# Designing an antibody Fv against an I9 family protease inhibitor

The target is a protease inhibitor I9 family protein, or possibly one domain of it, from a Chloroflexota bacterium.

Target sequence: MEILDELRVRLEKNPSATVNLIVRTQDDPRNHAAHLESRGITIRHTYSLISGIAIQAAASDALALAREPWVISMEEDKVVHTL

Starting Fv: VH: DVQLQESGPSLVKPSQTLSLTCSVTGDSISMQLLSWIRKFPGNRLEYMGFVFLESFTGYNPSLKSRISITRDTSKNQYYLDLNSVTTEDTATYYCANNDMDYWGQGTLVTVSA VL: DIVLTQSPATLSVTPGNSVSLSCRASQSVSDNFHWYQQKSHESPRLLIKYISELESGIPSRFSGSGSGTDFTLSINSVETEDFGMYFCQQISPSLATFGGGTKLEIK

Modelled complex:
Amino acid sequence: MEILDELRVRLEKNPSATVNLIVRTQDDPRNHAAHLESRGITIRHTYSLISGIAIQAAASDALALAREPWVISMEEDKVVHTL
Amino acid sequence: DVQLQESGPSLVKPSQTLSLTCSVTGDSISMQLLSWIRKFPGNRLEYMGFVFLESFTGYNPSLKSRISITRDTSKNQYYLDLNSVTTEDTATYYCANNDMDYWGQGTLVTVSA
Amino acid sequence: DIVLTQSPATLSVTPGNSVSLSCRASQSVSDNFHWYQQKSHESPRLLIKYISELESGIPSRFSGSGSGTDFTLSINSVETEDFGMYFCQQISPSLATFGGGTKLEIK
């Protein structure tokens, strides 16, 4: 499972913070919908081309998710907004 | 409904850069995975690459040194740049989103001296 | 490099009959394998995801099967609207690969 050290530290420091993440999966990301929903994790989108799921979660839930065998990587979903 | 439309030159000279725009209407591109695909004469399809979010890209290794895919969410557009073209780059170019749910109509680009 | 070989290149069929289209991979591929249809003067559209799952709005006469290196698209009782090109696709990390296509035409 791949995660940047900077992101991991931020999640550990702020466990109740809401974060938007892209999770890459070993297989069809839709197979994990029930697992994610059981943890109260919001699924924003699934992508077959990159085998990925856009989620919104508490940082503590994201850290727990990183231990799942089907998770390949986690990256922060940073949307650039113009003001 | 989401619609995609390719635009750009229909004729490019060898050694130049082919530059295309995909304009998207009906939804924001901010969370979309945005791909370019081309169809050669003879009906062969080639996946060229994608851009996703701020800087997550993936390119076909056969094009990696020549291709760049970028986006501008404020214009709801994304772009293909293909450097150093040859006549073998003559194809119909398609933009497509997400799991290739919606495709543009395609634009024929001919590379000729 | 993964090569997807589709056979036959052209398949002629009388409407009402059933057909199967073959896609063979040069090496084993994952279940991240999909089928597209392209009718004349149209853009490609997704038919089947993950080997066997019909995309929303696709008729149930279409089905997919296979694993490893051998994959099949089946059309039960072909209708006139089904004629056109069919492409298989596999996805390995960050790269999609298409097969050479099968043209389904009226006999």

The prefixes H: and L: mark the binder's heavy and light chains, each numbered sequentially, and unprefixed residues belong to the target. The site centers on the loop Y47, S48, L49 and I50, with I22, R24 and H45 on neighboring strands, R30 in a helix, and the acidic E75 and D77 nearby.

All structures here are models, and every binding outcome is a prediction computed from them rather than a measurement. Each candidate is built from, and compared with, the parent sequence, meaning the best design up to that point.

## 1. H:S35G and H:N98L

H:S35 in CDR-H1 grazes L49, while H:N98 in CDR-H3 brushes H45, Y47 and L49. When both changes are introduced, predicted binding holds steady. The glycine has no stable contact and the leucine only skims L49, so little seems to be gained or lost.

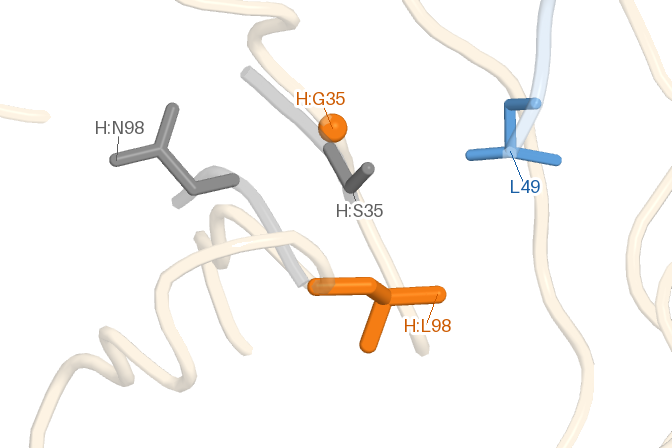
H:N98L and H:S35G near L49, with the old binder overlaid on the new pose, old side chains gray, new ones orange and target residues blue. These views use one predicted model apiece and draw its polar contacts as dashes; a bond that most other predictions lack is treated as absent in the text.

## 2. H:F56Y, L:Y50I and L:E53K

H:F56 in CDR-H2 rests on R24 and I50. In CDR-L2, L:Y50 lies against R30 and L:E53 forms a salt bridge with it. This candidate is expected to come out level with the parent sequence. All three positions lose or loosen their contacts, suggesting that these contribute little so far.

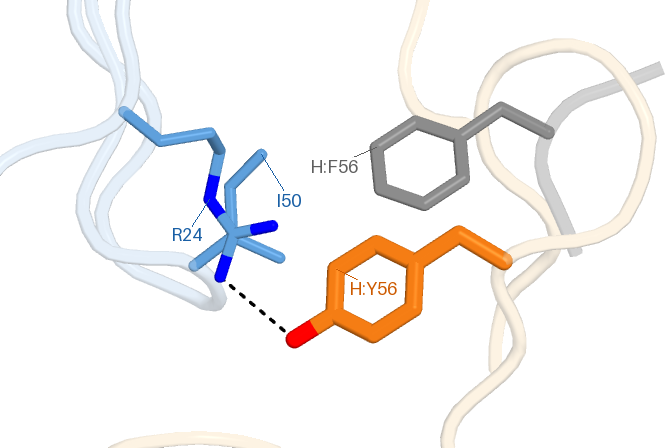
H:F56Y beside R24 and I50.

## 3. H:L33F, H:L53Q and L:Y50R

H:L33 in CDR-H1 packs against Y47, L49 and I50, H:L53 in CDR-H2 has no stable contact, and L:Y50 meets R30. The predicted result of changing all three is weaker binding. In a shifted pose, H:Q53 hydrogen-bonds to E75 and L:R50 pairs with D28. However, that arginine also approaches the like-charged R30, and H:F33 misses L49. Either could outweigh the gains.

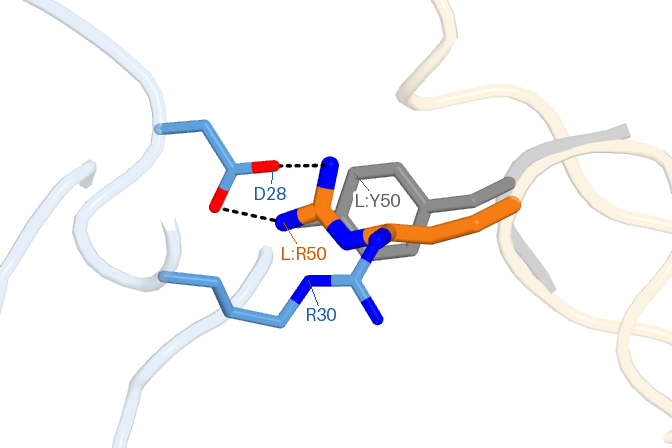
L:Y50R near D28 and R30, with the old binder overlaid on the new pose.

## 4. H:L53R and L:S94R

Neither H:L53 nor L:S94, in CDR-L3, touches the target consistently. The double arginine variant is predicted to bind more strongly than the parent sequence. H:R53 forms salt bridges with E75 and D77, and L:R94 makes a backbone-to-backbone hydrogen bond with L49. Either may be responsible, and both are carried forward.

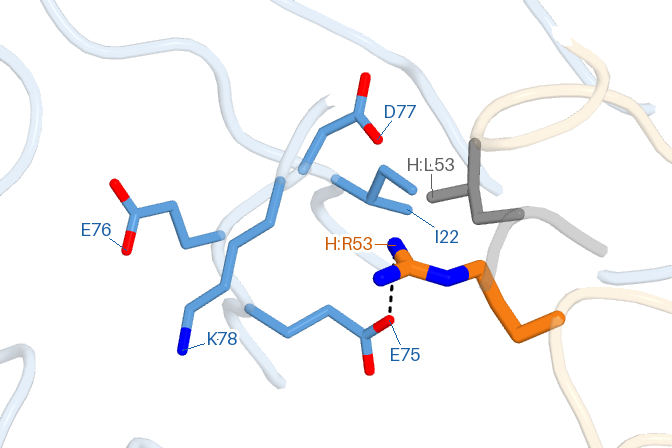
H:L53R among I22, E75 and D77.

## 5. H:N98D

H:N98 only brushes H45 and Y47. The H:N98D variant is predicted to be a stronger binder, and it becomes the parent sequence. The pose shifts, and the aspartate packs against both residues and hydrogen-bonds to H45. A carboxylate is a stronger acceptor than an amide of similar size, which plausibly explains the benefit of this single change.

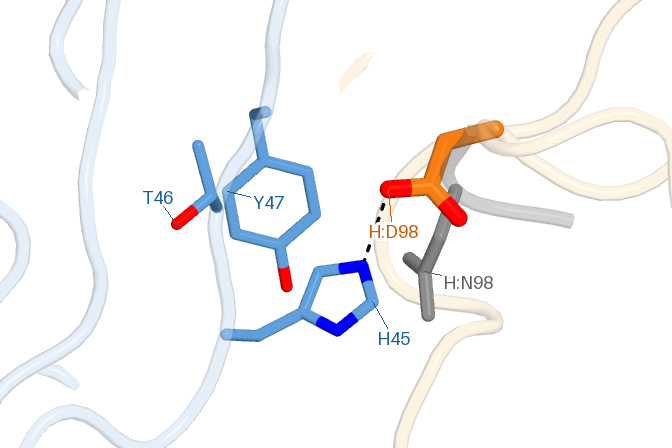
H:N98D beside H45, T46 and Y47.

## 6. H:I29L, H:F50E and H:F52V

H:I29 in CDR-H1 grazes Y47. In CDR-H2, H:F50 covers L49 and I50, and H:F52 covers I22, Y47 and I50. With these changes, predicted binding falls sharply. The pose moves, H:L29 loses touch, H:E50 gives up L49 and H:V52 gives up I50. Replacing two rings with a charge and a small side chain probably leaves this hydrophobic patch poorly covered.

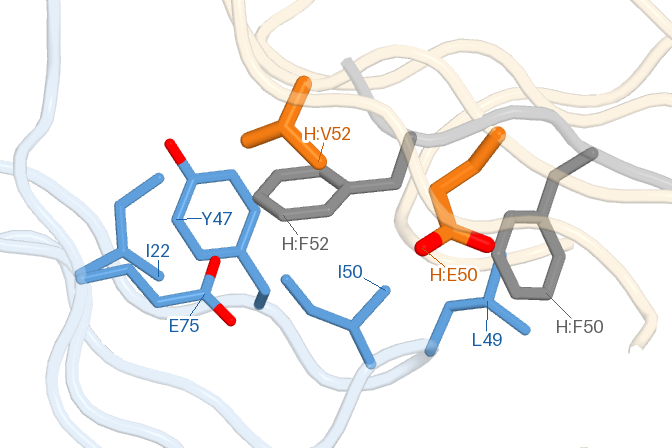
H:F52V and H:F50E facing I22, Y47, L49 and I50.

## 7. L:A96N

L:A96 in CDR-L3 makes slight contact with L49. When asparagine replaces it, predicted binding declines steeply. L:N96 presses more closely on L49, while H:D98 loses its packing on H45 and L:N32 its hydrogen bond to S48. A larger, polar group beside the leucine may be costly to bury, so more contact need not mean a better fit.

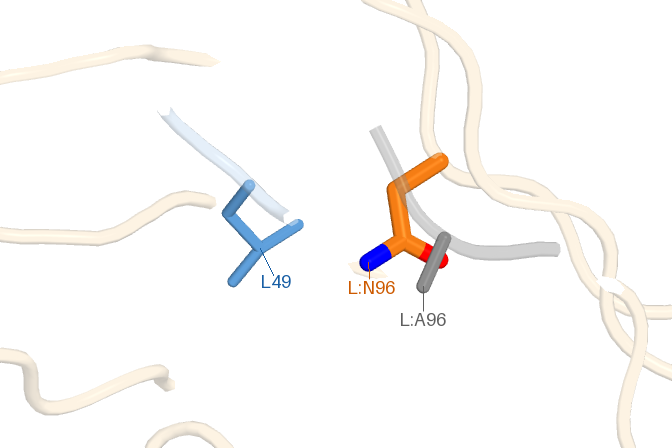
L:A96N beside L49.

## 8. H:Q32Y and H:L33W

In CDR-H1, H:Q32 lies against Y47 and hydrogen-bonds to D77, while H:L33 touches Y47 and L49. If both become aromatic, the candidate is expected to fall far behind the parent sequence. No reliable pose emerges, so crowding of the target loop is only a possible explanation.

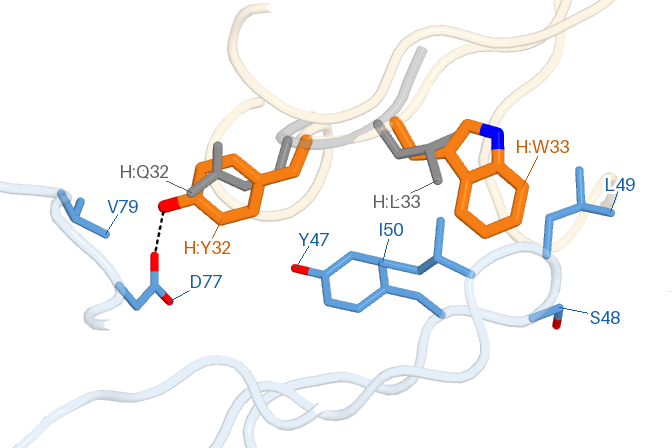
H:L33W and H:Q32Y near Y47, L49 and D77.

## 9. H:M31L, H:E54D and H:F56D

H:M31 in CDR-H1 and H:E54 in CDR-H2 have no stable contacts, whereas H:F56 rests on R24 and I50. What follows from these changes is a predicted gain in binding, and all three are kept. H:D56 forms a salt bridge with R24, while the other two remain out of contact. The charge pair is the likeliest cause, though H:I29 and H:S30 also gain packing.

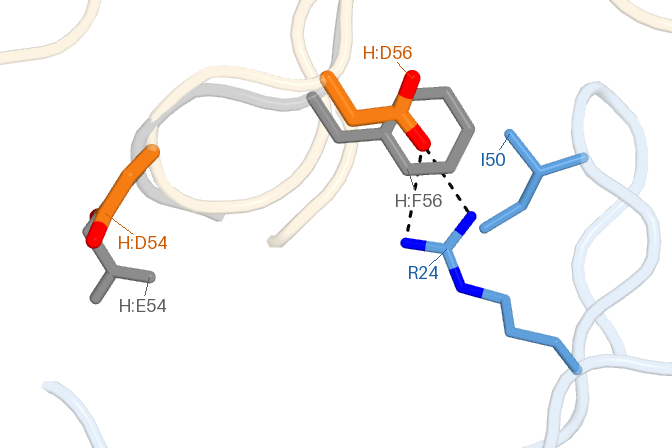
H:F56D and H:E54D with R24 and I50.

## 10. H:S30T and L:L95F

H:S30 in CDR-H1 packs against H45, and L:L95 in CDR-L3 grazes L49. This variant is expected to bind on par with the parent sequence. The threonine only skims H45 and the phenylalanine gets no better hold on L49, so the added bulk appears to go unused.

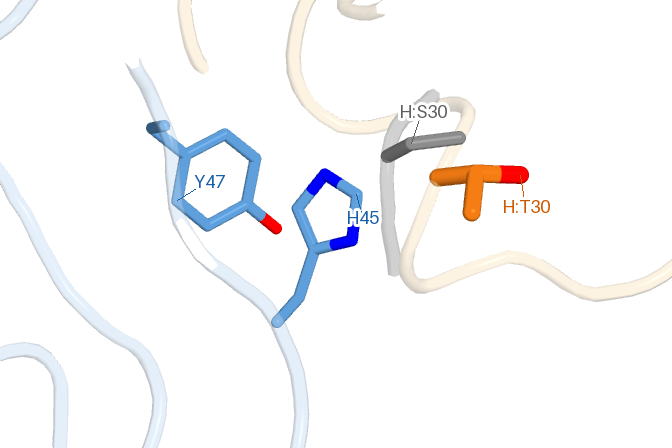
H:S30T near H45 and Y47.

## 11. H:D56Y and L:I91N

H:D56 pairs with R24, and L:I91 in CDR-L3 packs against S48 and L49. The variant is predicted to be a weaker binder. H:Y56 trades the salt bridge for contact with I50, L:N91 retains only L49, and H:Y47 and H:F50 lose their packing on that leucine. The missing charge and the thinner nonpolar cover could both contribute.

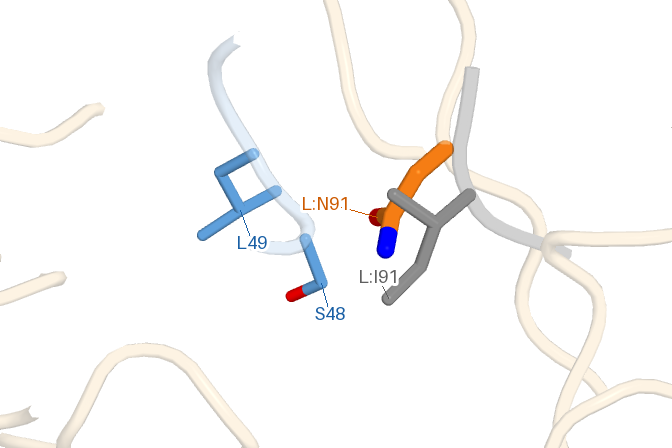
L:I91N beside S48 and L49.

## 12. H:D56G and L:Y50W

Here the changes replace the acid paired with R24 and the tyrosine lying on R30. Predicted binding drops far below that of the parent sequence. H:G56 makes no stable contact, L:W50 reaches S48 as well as R30, and H:I29 loses several contacts. A second decline on removing H:D56 supports a role for its salt bridge, although the bulky tryptophan may share the blame.

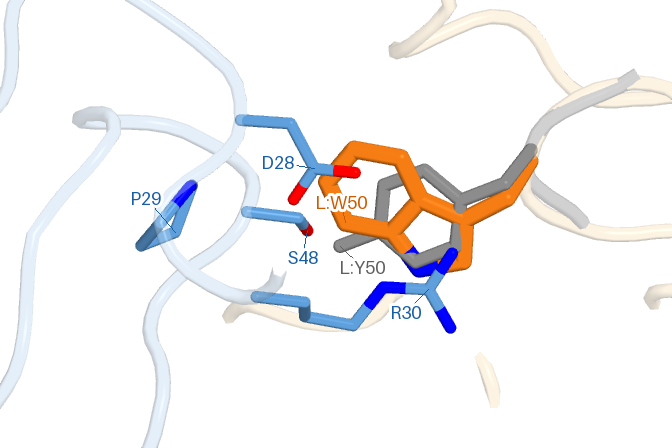
L:Y50W near R30 and S48, with the old binder overlaid on the new pose.

## 13. H:F50W and H:M100E

H:F50 covers L49 and I50, and H:M100 in CDR-H3 grazes L49. When both changes are made, predicted binding stays about the same. Tryptophan covers the same two residues, and the glutamate has no stable contact. Position H:50 apparently accepts either ring.

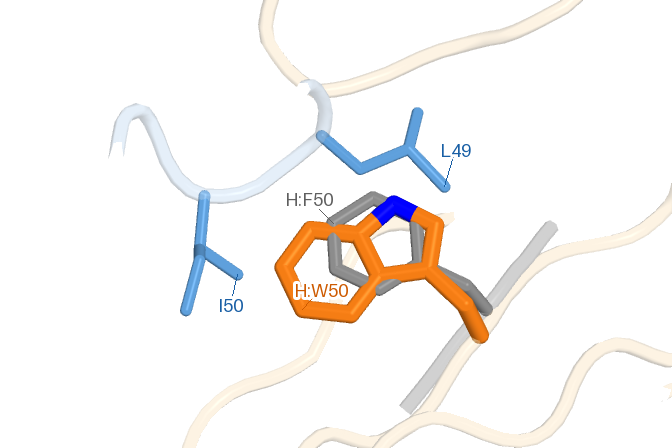
H:F50W against L49 and I50.

## 14. H:D27L and H:F52E

H:D27 in CDR-H1 brushes V80 and T82, while H:F52 now spans I22, R24, Y47 and I50. This candidate is expected to come out far behind the parent sequence. The model finds no dependable pose. Putting a charge in place of the central ring is the likelier cause, consistent with candidate 6, though neither candidate changes H:F52 alone.

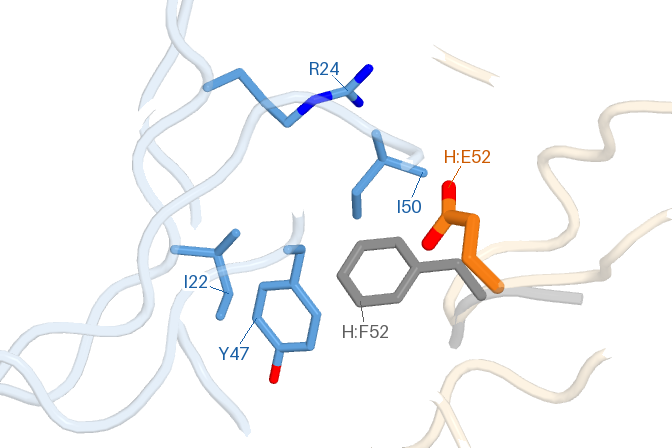
H:F52E with I22, R24, Y47 and I50.

## 15. H:S30T, H:D54E and H:D98N

H:S30 touches H45, and H:D54 has no stable partner. H:D98 packs against Y47 and S48 and hydrogen-bonds to H45 and the backbone of S48 and L49. The predicted effect of these changes is impaired binding. H:T30 grazes D77, H:E54 stays free, and H:N98 keeps only light contacts. The lost hydrogen bonds probably dominate, mirroring candidate 5.

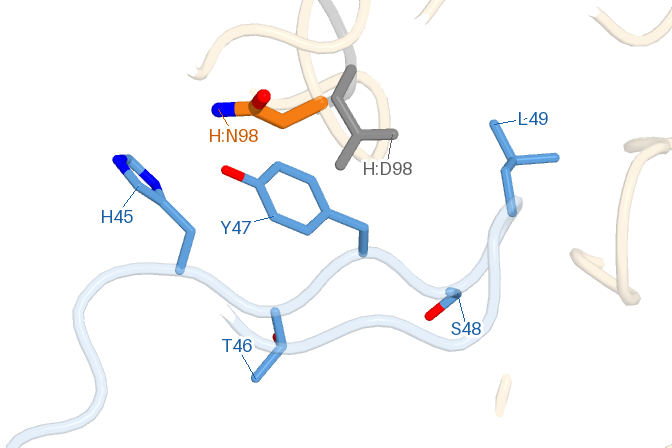
H:D98N beside H45, Y47, S48 and L49.

## 16. H:G26Y and H:R53L

H:G26 in CDR-H1 grazes T82, while H:R53 pairs with E75 and D77 and hydrogen-bonds to the E76 backbone. This variant is predicted to bind more strongly, and both changes are kept. H:Y26 still only grazes T82, but the restored H:L53 now packs against I22. H:Q32 gains a hydrogen bond to the K78 backbone, and H:D99 gains one to S48. The salt bridges thus seem dispensable in this setting, perhaps because they barely repay the cost of shedding water, but neither change can be credited alone.

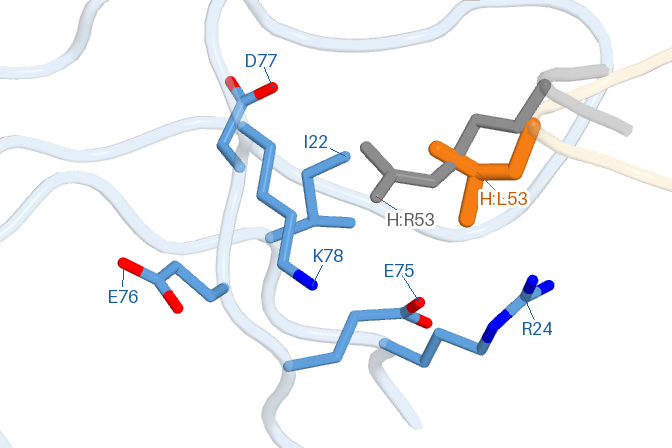
H:R53L among I22, E75 and D77.

## 17. H:Y26K, L:Y50M and L:S92L

H:Y26 skims T82, L:Y50 lies against R30, and L:S92 in CDR-L3 skims L49. The variant is predicted to bind about as well as the parent sequence. All three new side chains touch the target only lightly, and fresh contacts from H:V24 and H:D27 to H81 bring no evident net benefit.

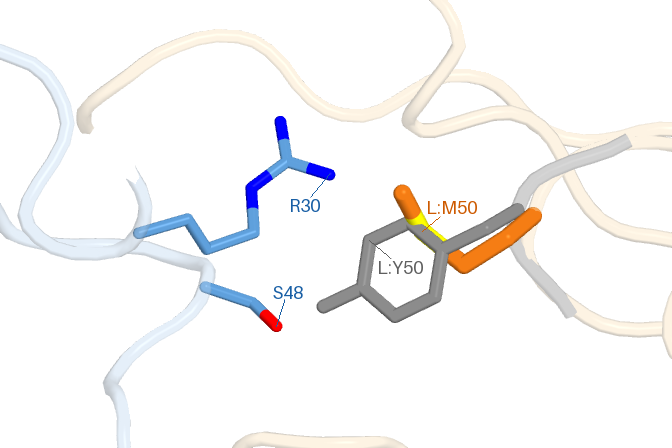
L:Y50M near R30 and S48.

## The final design

Candidate 16 is the best overall, with a confidently modeled interface and far stronger predicted binding than the starting Fv. It carries H:G26Y, H:M31L, H:E54D, H:F56D, H:N98D and L:S94R.

Final Fv: VH: DVQLQESGPSLVKPSQTLSLTCSVTYDSISLQLLSWIRKFPGNRLEYMGFVFLDSDTGYNPSLKSRISITRDTSKNQYYLDLNSVTTEDTATYYCANDDMDYWGQGTLVTVSA VL: DIVLTQSPATLSVTPGNSVSLSCRASQSVSDNFHWYQQKSHESPRLLIKYISELESGIPSRFSGSGSGTDFTLSINSVETEDFGMYFCQQISPRLATFGGGTKLEIK

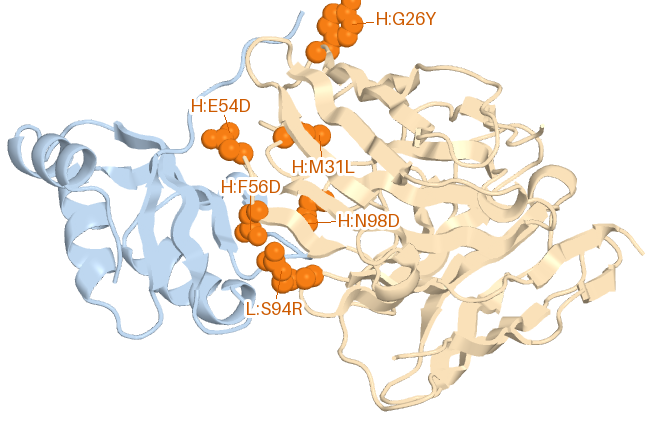
The final complex, with the target pale blue, the binder pale orange and side chains that differ from the start as orange spheres.

## What the predictions favor

The core of the site is the hydrophobic surface of I22, Y47, L49 and I50. The predictions favor covering it with phenylalanine at H:52, an aromatic ring at H:50, leucine at H:33 and isoleucine at L:91, with a small alanine at L:96.

Around this core, they favor aspartate at H:98, which bonds to H45 and the loop backbone, and probably aspartate at H:56, opposite R24. L:R94 adds a backbone bond to L49. Leucine at H:53 suits the final pose, without salt bridges to E75 and D77. Near R30, L:50 tolerates isoleucine or methionine as well as tyrosine.

The clearest thing to avoid is asparagine at L:96 or H:98. Candidates with several changes also argue against aromatic bulk at H:33, small or acidic replacements for the CDR-H2 rings at H:50 and H:52, and arginine or tryptophan at L:50.